# Antibody substitutions against reactive intermediate/imine deaminase

The target is reactive intermediate/imine deaminase from Gammaproteobacteria.

Target sequence: MELVQGFSEQTHQVFKNIKAVVEAAGGNMDQLVKLNIFVMDLANFATLNEIMAEYFTQPYPARAAVQVAGLPKGAEVEIEAILDLSS

Starting antibody Fv, numbered sequentially along each chain: VH: QVQLVQSGAEVKKPGASVKLSCKASGYTFTEYFINWVRQAPGQGLEWIGRILAHDGYTSYAQKFQGRATLTADESTSTAYMELSSLRSEDTAVYFCARLDTDPGVLYFDYWGQGTLVTVSS VL: DIQMTQSPSSLSASVGDRVTITCRASQSVRNLLNWYQQKPGKAPKLLIYAASTLQSGVPSRFSGSGSGTDFTLTISSLQPEDFATYYCQQYRGGLSTFGQGTKVEIK

Nothing here is measured in an assay: all structures and effects on binding are computed predictions.

## The heavy loops and light CDR-L3

Does the mutant with heavy L52Y, D102E and P103S and light Y91P bind more tightly than the template (the best design so far, here the starting Fv)?

Result: No, it is predicted to bind less tightly, and the template stays. In the template, light Y91 packs against target E50 and hydrogen-bonds to it, while the three heavy positions contribute little contact. Proline cannot replace that phenol, a plausible cost, but the mutant has no reliable modelled pose in which to check.

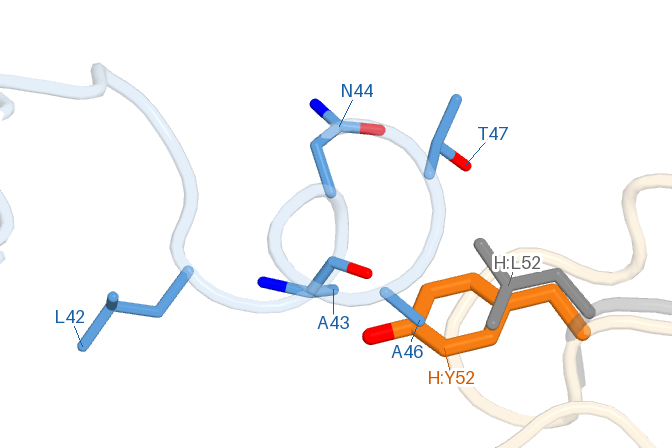
Heavy L52Y is overlaid on the template's pose near target A43, A46 and T47, with the old side chain gray, the new one orange and the target blue. Throughout, dashed lines are the polar contacts of just the one model drawn; the text follows the consensus of the predictions, so the two can differ.

Is the combination of heavy T101A, D102G and G104F with light G93K favourable or unfavourable for binding?

Result: Favourable, by prediction, and it becomes the template. Heavy G104 offers only a backbone hydrogen bond to target Y60, whereas phenylalanine lies against target L35, M52, F56, Y60 and P61, a hydrophobic patch that should suit a ring. Heavy A101 and light K93 add backbone hydrogen bonds to target N49 and E54, respectively. Together the gains seem to outweigh losses such as the bond from heavy H54 to target D41.

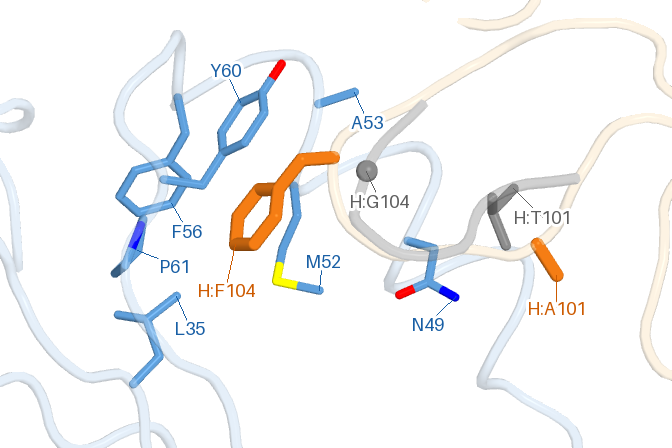
Heavy G104F and T101A appear with target L35, N49, M52, F56 and Y60.

Would a mutant with heavy P103W and light G94K bind better or worse than the template?

Result: Better in the prediction, and both substitutions carry forward. Heavy P103 rests only on target R63, but tryptophan also reaches target I37, F45, M52, A64 and A65. Burying the broad indole on this mostly nonpolar surface probably helps, though light K94, now lying against target E50, may share the credit.

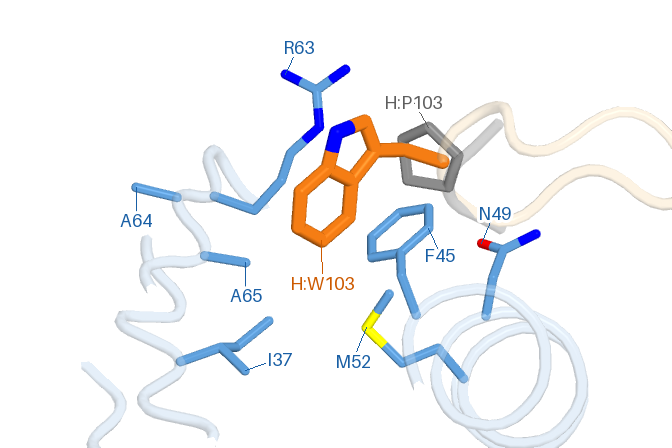
Heavy P103W is shown among target I37, F45, M52 and R63.

After heavy G102M and F104N, does the antibody bind more or less avidly?

Result: Far less avidly, the prediction suggests, so the template stands. No dependable pose emerges. Small, polar asparagine is a poor stand-in for a ring covering the patch around target M52 and F56. Methionine may also disturb the loop where the heavy G102 backbone bonds to target N49.

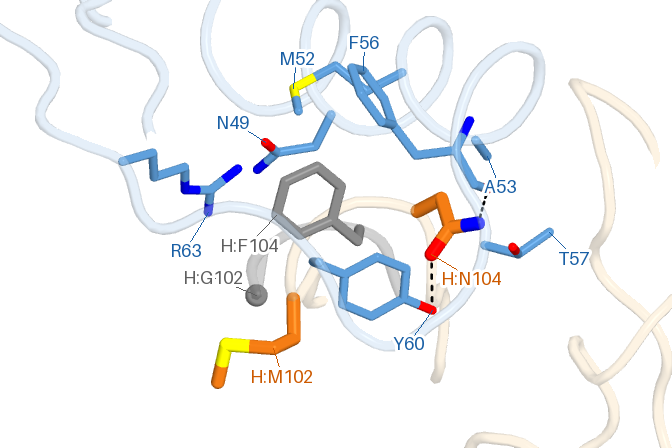
Heavy F104N and G102M are drawn with target N49, M52, F56 and Y60.

Are heavy A101V and light L32H and K94Y together harmful or helpful to the complex?

Result: Harmful, as modelled, and none is kept. Heavy V101 extends its packing from target F45 to A46, light H32 adds a hydrogen bond to the target A53 backbone, and light Y94 adds one to target H12. Meanwhile heavy F33 loses target T47 and light N31 loses target T57. With such mixed changes, the contacts do not clearly explain the decline.

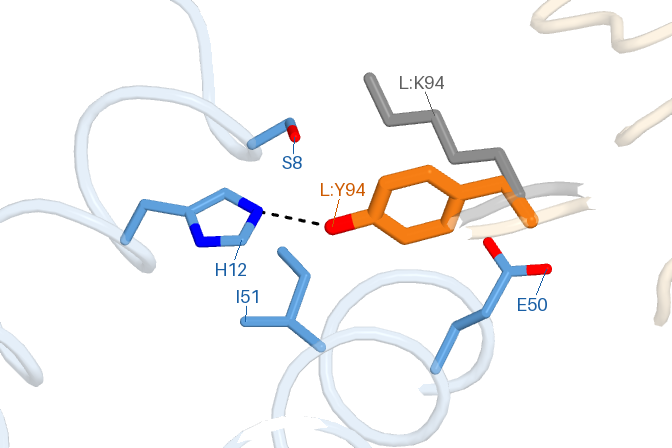
Light K94Y appears beside target S8, H12, E50 and I51.

## Heavy CDR-H3 and the CDR1 loops

Does the mutant with heavy F104W and light R30K and R92I bind more tightly than the template?

Result: Yes, it is predicted to bind more tightly and takes over as the template. Heavy W104 covers much the same patch as phenylalanine, apart from target L35. Light K30 keeps a hydrogen bond to the target E54 backbone and meets target T57. Light I92 gives up the salt bridge to target E54, against which light K93 now packs. The larger heavy-chain ring may bury more surface, but the contacts leave the source of the gain uncertain.

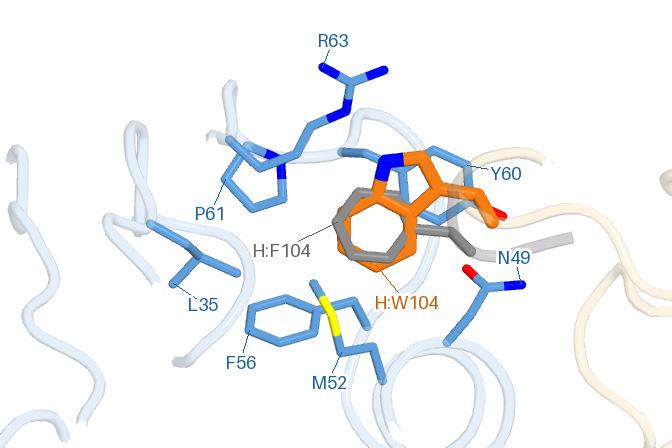
Heavy F104W is shown with target M52, F56, Y60 and P61.

Is the set of heavy F33M, W103R and W104L favourable or unfavourable for binding?

Result: Strongly unfavourable in the prediction, and it is dropped. The mutant cannot be placed with confidence. In the template, heavy F33 covers target A46, T47 and E50, and the tryptophans cover the hydrophobic patches. All these rings disappear, and arginine at heavy 103 would bring positive charge near target R63, probably compounding the loss.

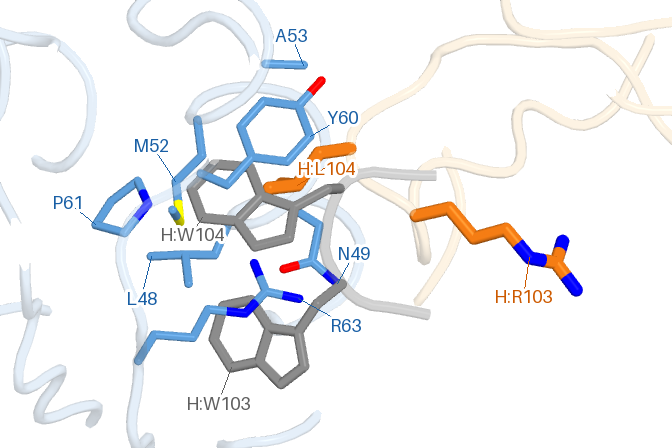
Heavy W104L and W103R appear with target M52, Y60, P61 and R63.

## Heavy CDR-H2 and the CDR3 loops

Would heavy Y57F, A101I and L106N make the antibody bind better or worse than the template?

Result: Far worse, by prediction, leaving the template unchanged. Heavy F57 loses the tyrosine's hydrogen bond to target S8 and its packing with target S8 and T47. Heavy N106 no longer rests on target E50, while heavy I101 gains contact with target A46 and N49. Lost leucine packing or crowding by isoleucine could be responsible, but neither is tested alone.

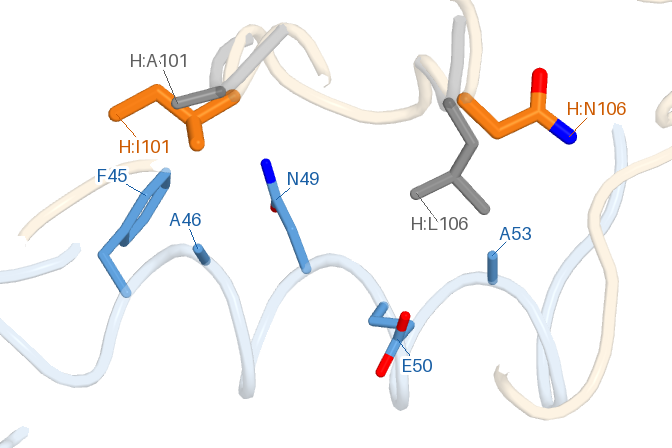
Heavy A101I and L106N are drawn near target F45, A46, N49 and E50.

After heavy Y57F and light K94R, is the target bound more or less avidly?

Result: Less avidly, as computed, so neither substitution is kept. Heavy F57 again lets go of target S8 and T47, while light R94 packs against target E50, which the lysine only grazes. The decline is milder than the previous one, hinting that heavy A101I or L106N adds harm there.

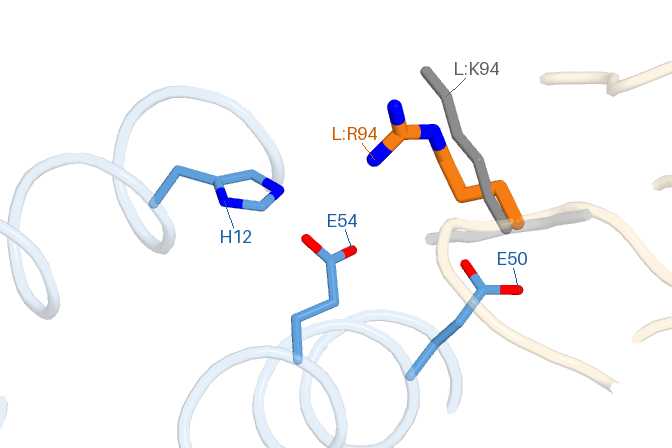
Light K94R is shown with target H12, E50 and E54.

Are heavy L52M and Y57S harmful or helpful to the complex?

Result: Helpful, the prediction says, and both enter the template. Heavy M52 only brushes target A43, A46 and T47, as leucine does, and heavy S57 makes no lasting contact. Backbone bonding to target N49 shifts from heavy G102 and W104 to heavy A101, and light K94 settles against target E50. The contacts offer no clear reason for the gain. Since serine also loses the tyrosine's contacts, that loss alone is unlikely to explain the heavy Y57F mutants.

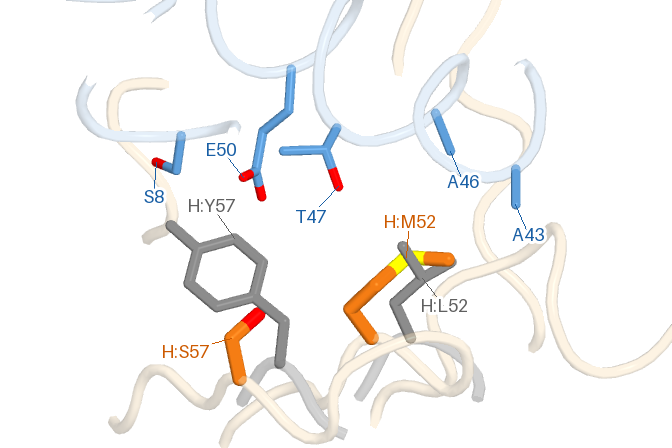
Heavy L52M and Y57S appear with target S8, A43, A46 and T47.

## Light CDR-L1 and the heavy loops

Does the mutant with heavy F33D, G102P and L106E and light K30L bind more tightly than the template?

Result: No, it is predicted to bind far less tightly and is set aside, with no trustworthy pose. Heavy F33 and L106 both lie against target E50 in the template, so acids there would probably be repelled. Leucine also cannot reproduce the hydrogen bonds from light K30 to the backbone of target A53, E54 and F56.

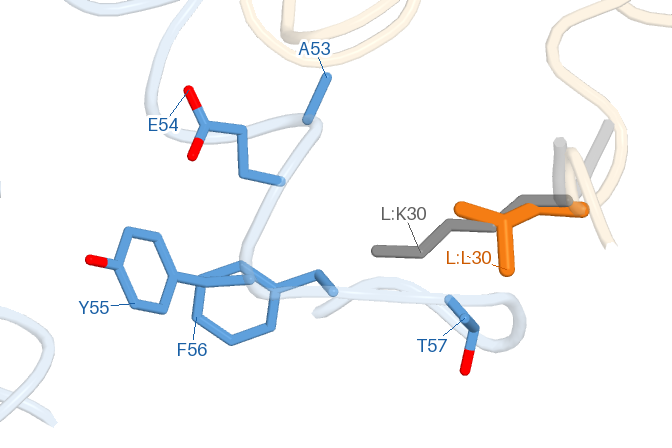
Light K30L is overlaid on the template's pose beside target A53, E54, F56 and T57.

Are heavy T30S and W103M with light N31V and K93D favourable or unfavourable for binding?

Result: Very unfavourable, as modelled, and the template remains. Heavy M103 keeps only target R63, abandoning target I37, F45, M52 and A65. Light V31 loses the hydrogen bond to target Y60, and light D93 puts a negative charge close to target E54. Each could contribute, whereas heavy 30 just skims target A43 either way.

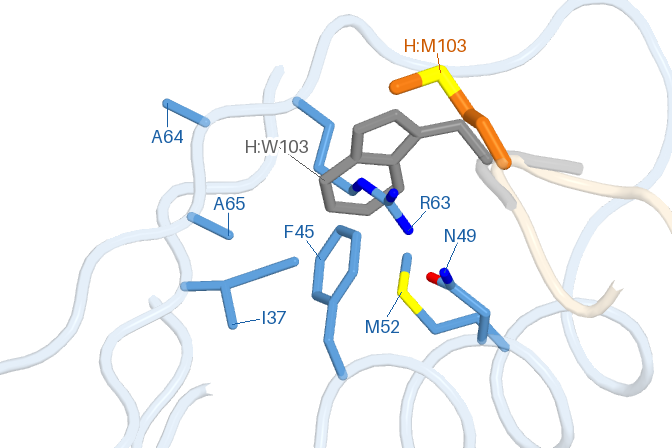
Heavy W103M is drawn among target I37, F45, M52 and R63.

Would a mutant with heavy T30L, F33Y and R50W and light N31R bind better or worse than the template?

Result: Much worse is the prediction, and it is not adopted. No convincing pose is found. Tryptophan cannot form the salt bridge that heavy R50 makes with target E50, a likely cost, and the longer light R31 may not preserve the asparagine's bond to target Y60.

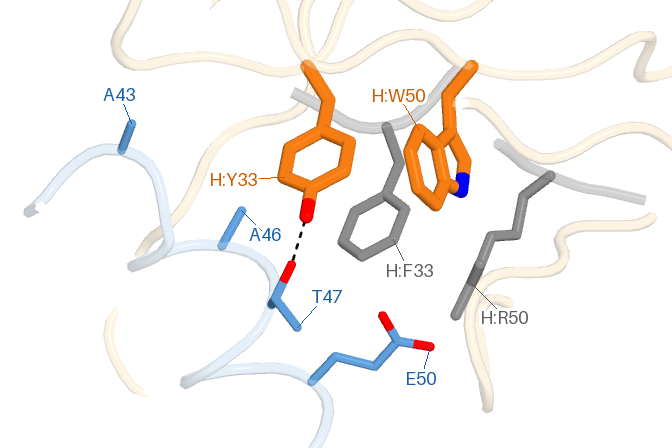
Heavy F33Y and R50W appear with target A46, T47 and E50.

After heavy R50V and light N31M and L32E, does the antibody bind more or less avidly?

Result: Far less avidly, by computation, so the template holds. The pose is again uncertain. The side chains that pair with target E50 and bond to target Y60 both become nonpolar, while the leucine against target A53 becomes charged. Removing a base and adding an acid probably suits this acidic helix poorly.

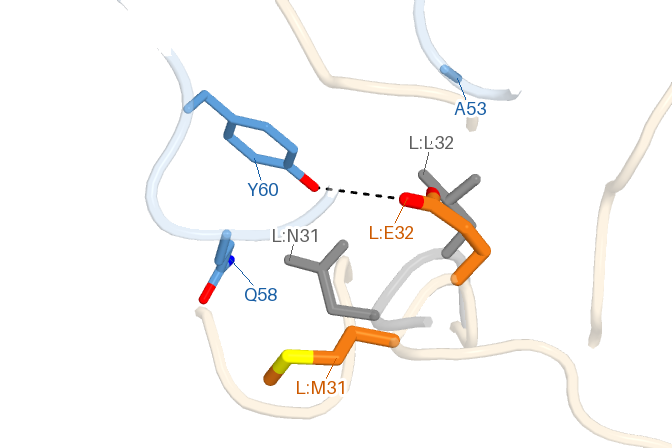
Light N31M and L32E are shown near target A53, Q58 and Y60.

## Around heavy 103 and light 32

Are heavy W103Y and light L32R harmful or helpful to the complex?

Result: Very harmful in the prediction, and both are discarded. Heavy Y103 retains target F45 and R63 but misses target I37, M52 and A65, suggesting that a single ring is too small. Light R32 gains a hydrogen bond to the target A53 backbone, but light K30 loses its own.

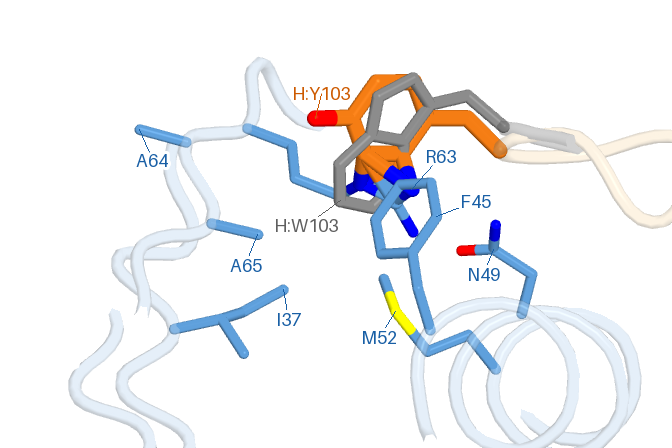
Heavy W103Y is drawn with target I37, F45, M52, R63 and A65.

Does the mutant with heavy A101V, G102Y and W103F bind more tightly than the template?

Result: No, it is expected to bind far less tightly, and nothing carries forward. Heavy F103 reaches only target R63, and heavy V101 touches target N49 without the alanine's backbone hydrogen bond. Heavy Y102 picks up target F45, but this apparently cannot make up for those losses.

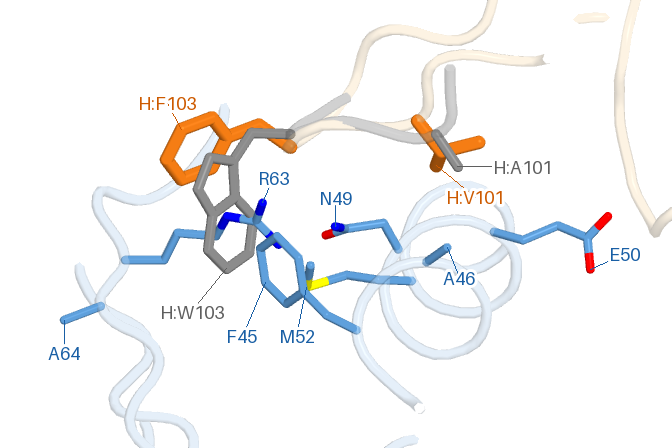
Heavy W103F and A101V appear beside target F45, N49, M52 and R63.

Is the combination of heavy E31Q and F33L with light L32F favourable or unfavourable for binding?

Result: Neither; it looks neutral in the prediction, and the template is retained. Heavy L33 keeps target A46 and E50 though not T47, light F32 still rests on target A53, and heavy 31 stays at the fringe. Heavy 33 and light 32 seem to tolerate these hydrophobic exchanges.

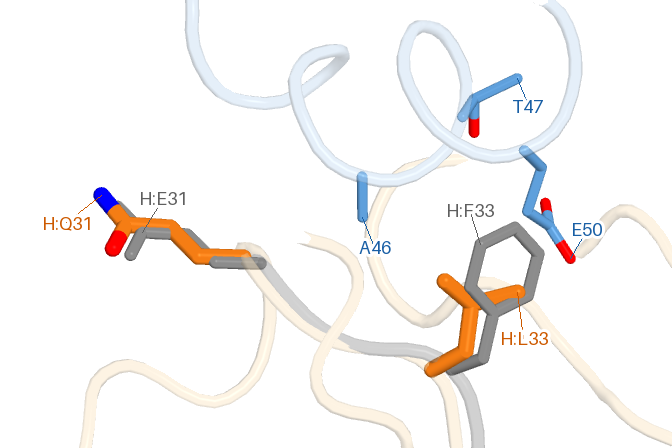
Heavy F33L and E31Q are shown with target A46, T47 and E50.

Would heavy R50Y, M52V and W103Y give better or worse binding than the template?

Result: Far worse predicted binding, and the mutant is rejected. With no reliable pose, the explanation rests on the template: the salt bridge to target E50 and the indole spanning target I37, F45 and M52 are removed together, and both losses probably matter.

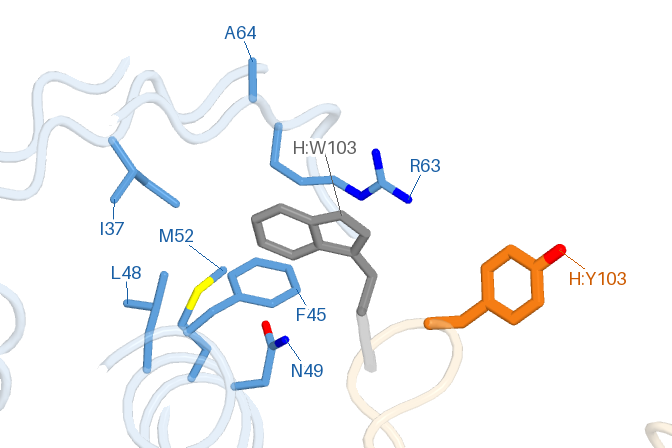
Heavy W103Y is overlaid on the template's pose among target I37, F45, M52 and R63.

## The whole interface

The last template is the best design overall and is predicted to bind far better than the start, with a confidently modelled interface. It carries heavy L52M, Y57S, T101A, D102G, P103W and G104W, and light R30K, R92I, G93K and G94K.

Final sequence: VH: QVQLVQSGAEVKKPGASVKLSCKASGYTFTEYFINWVRQAPGQGLEWIGRIMAHDGSTSYAQKFQGRATLTADESTSTAYMELSSLRSEDTAVYFCARLDAGWWVLYFDYWGQGTLVTVSS VL: DIQMTQSPSSLSASVGDRVTITCRASQSVKNLLNWYQQKPGKAPKLLIYAASTLQSGVPSRFSGSGSGTDFTLTISSLQPEDFATYYCQQYIKKLSTFGQGTKVEIK

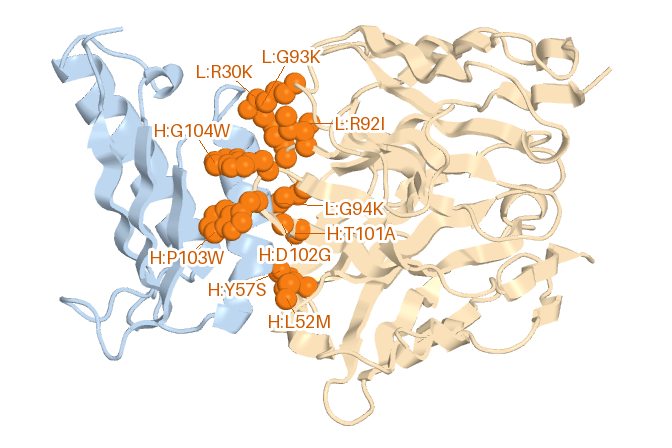
The final complex has the target in pale blue and the antibody in pale orange, with side chains that differ from the start as orange spheres.

What does this target want from a binder? The substitutions come in groups, so preferences at single positions are inferences. Above all, the predictions favour large aromatics in CDR-H3: tryptophan at heavy 103 against target I37, F45, M52, R63 and A65, and tryptophan or phenylalanine at heavy 104 against target M52, F56, Y60 and P61. Beside them they favour small residues, heavy A101 and G102, with the loop backbone bonding to target N49.

Along the target's acidic helix, they favour heavy R50 for a salt bridge and light Y91 for a hydrogen bond, both to target E50, with light K93 and K94 against target E54 and E50. Hydrophobic side chains at heavy 33, heavy 106 and light 32 supply packing. Light K30 and N31 add hydrogen bonds to the target backbone and to target Y60, respectively.

The predictions argue against replacing heavy W103, even with a smaller aromatic, removing the ring at heavy 104, or giving up heavy R50. They also discourage enlarging heavy A101 or G102, making heavy 106 polar, and placing acids near target E50 and E54.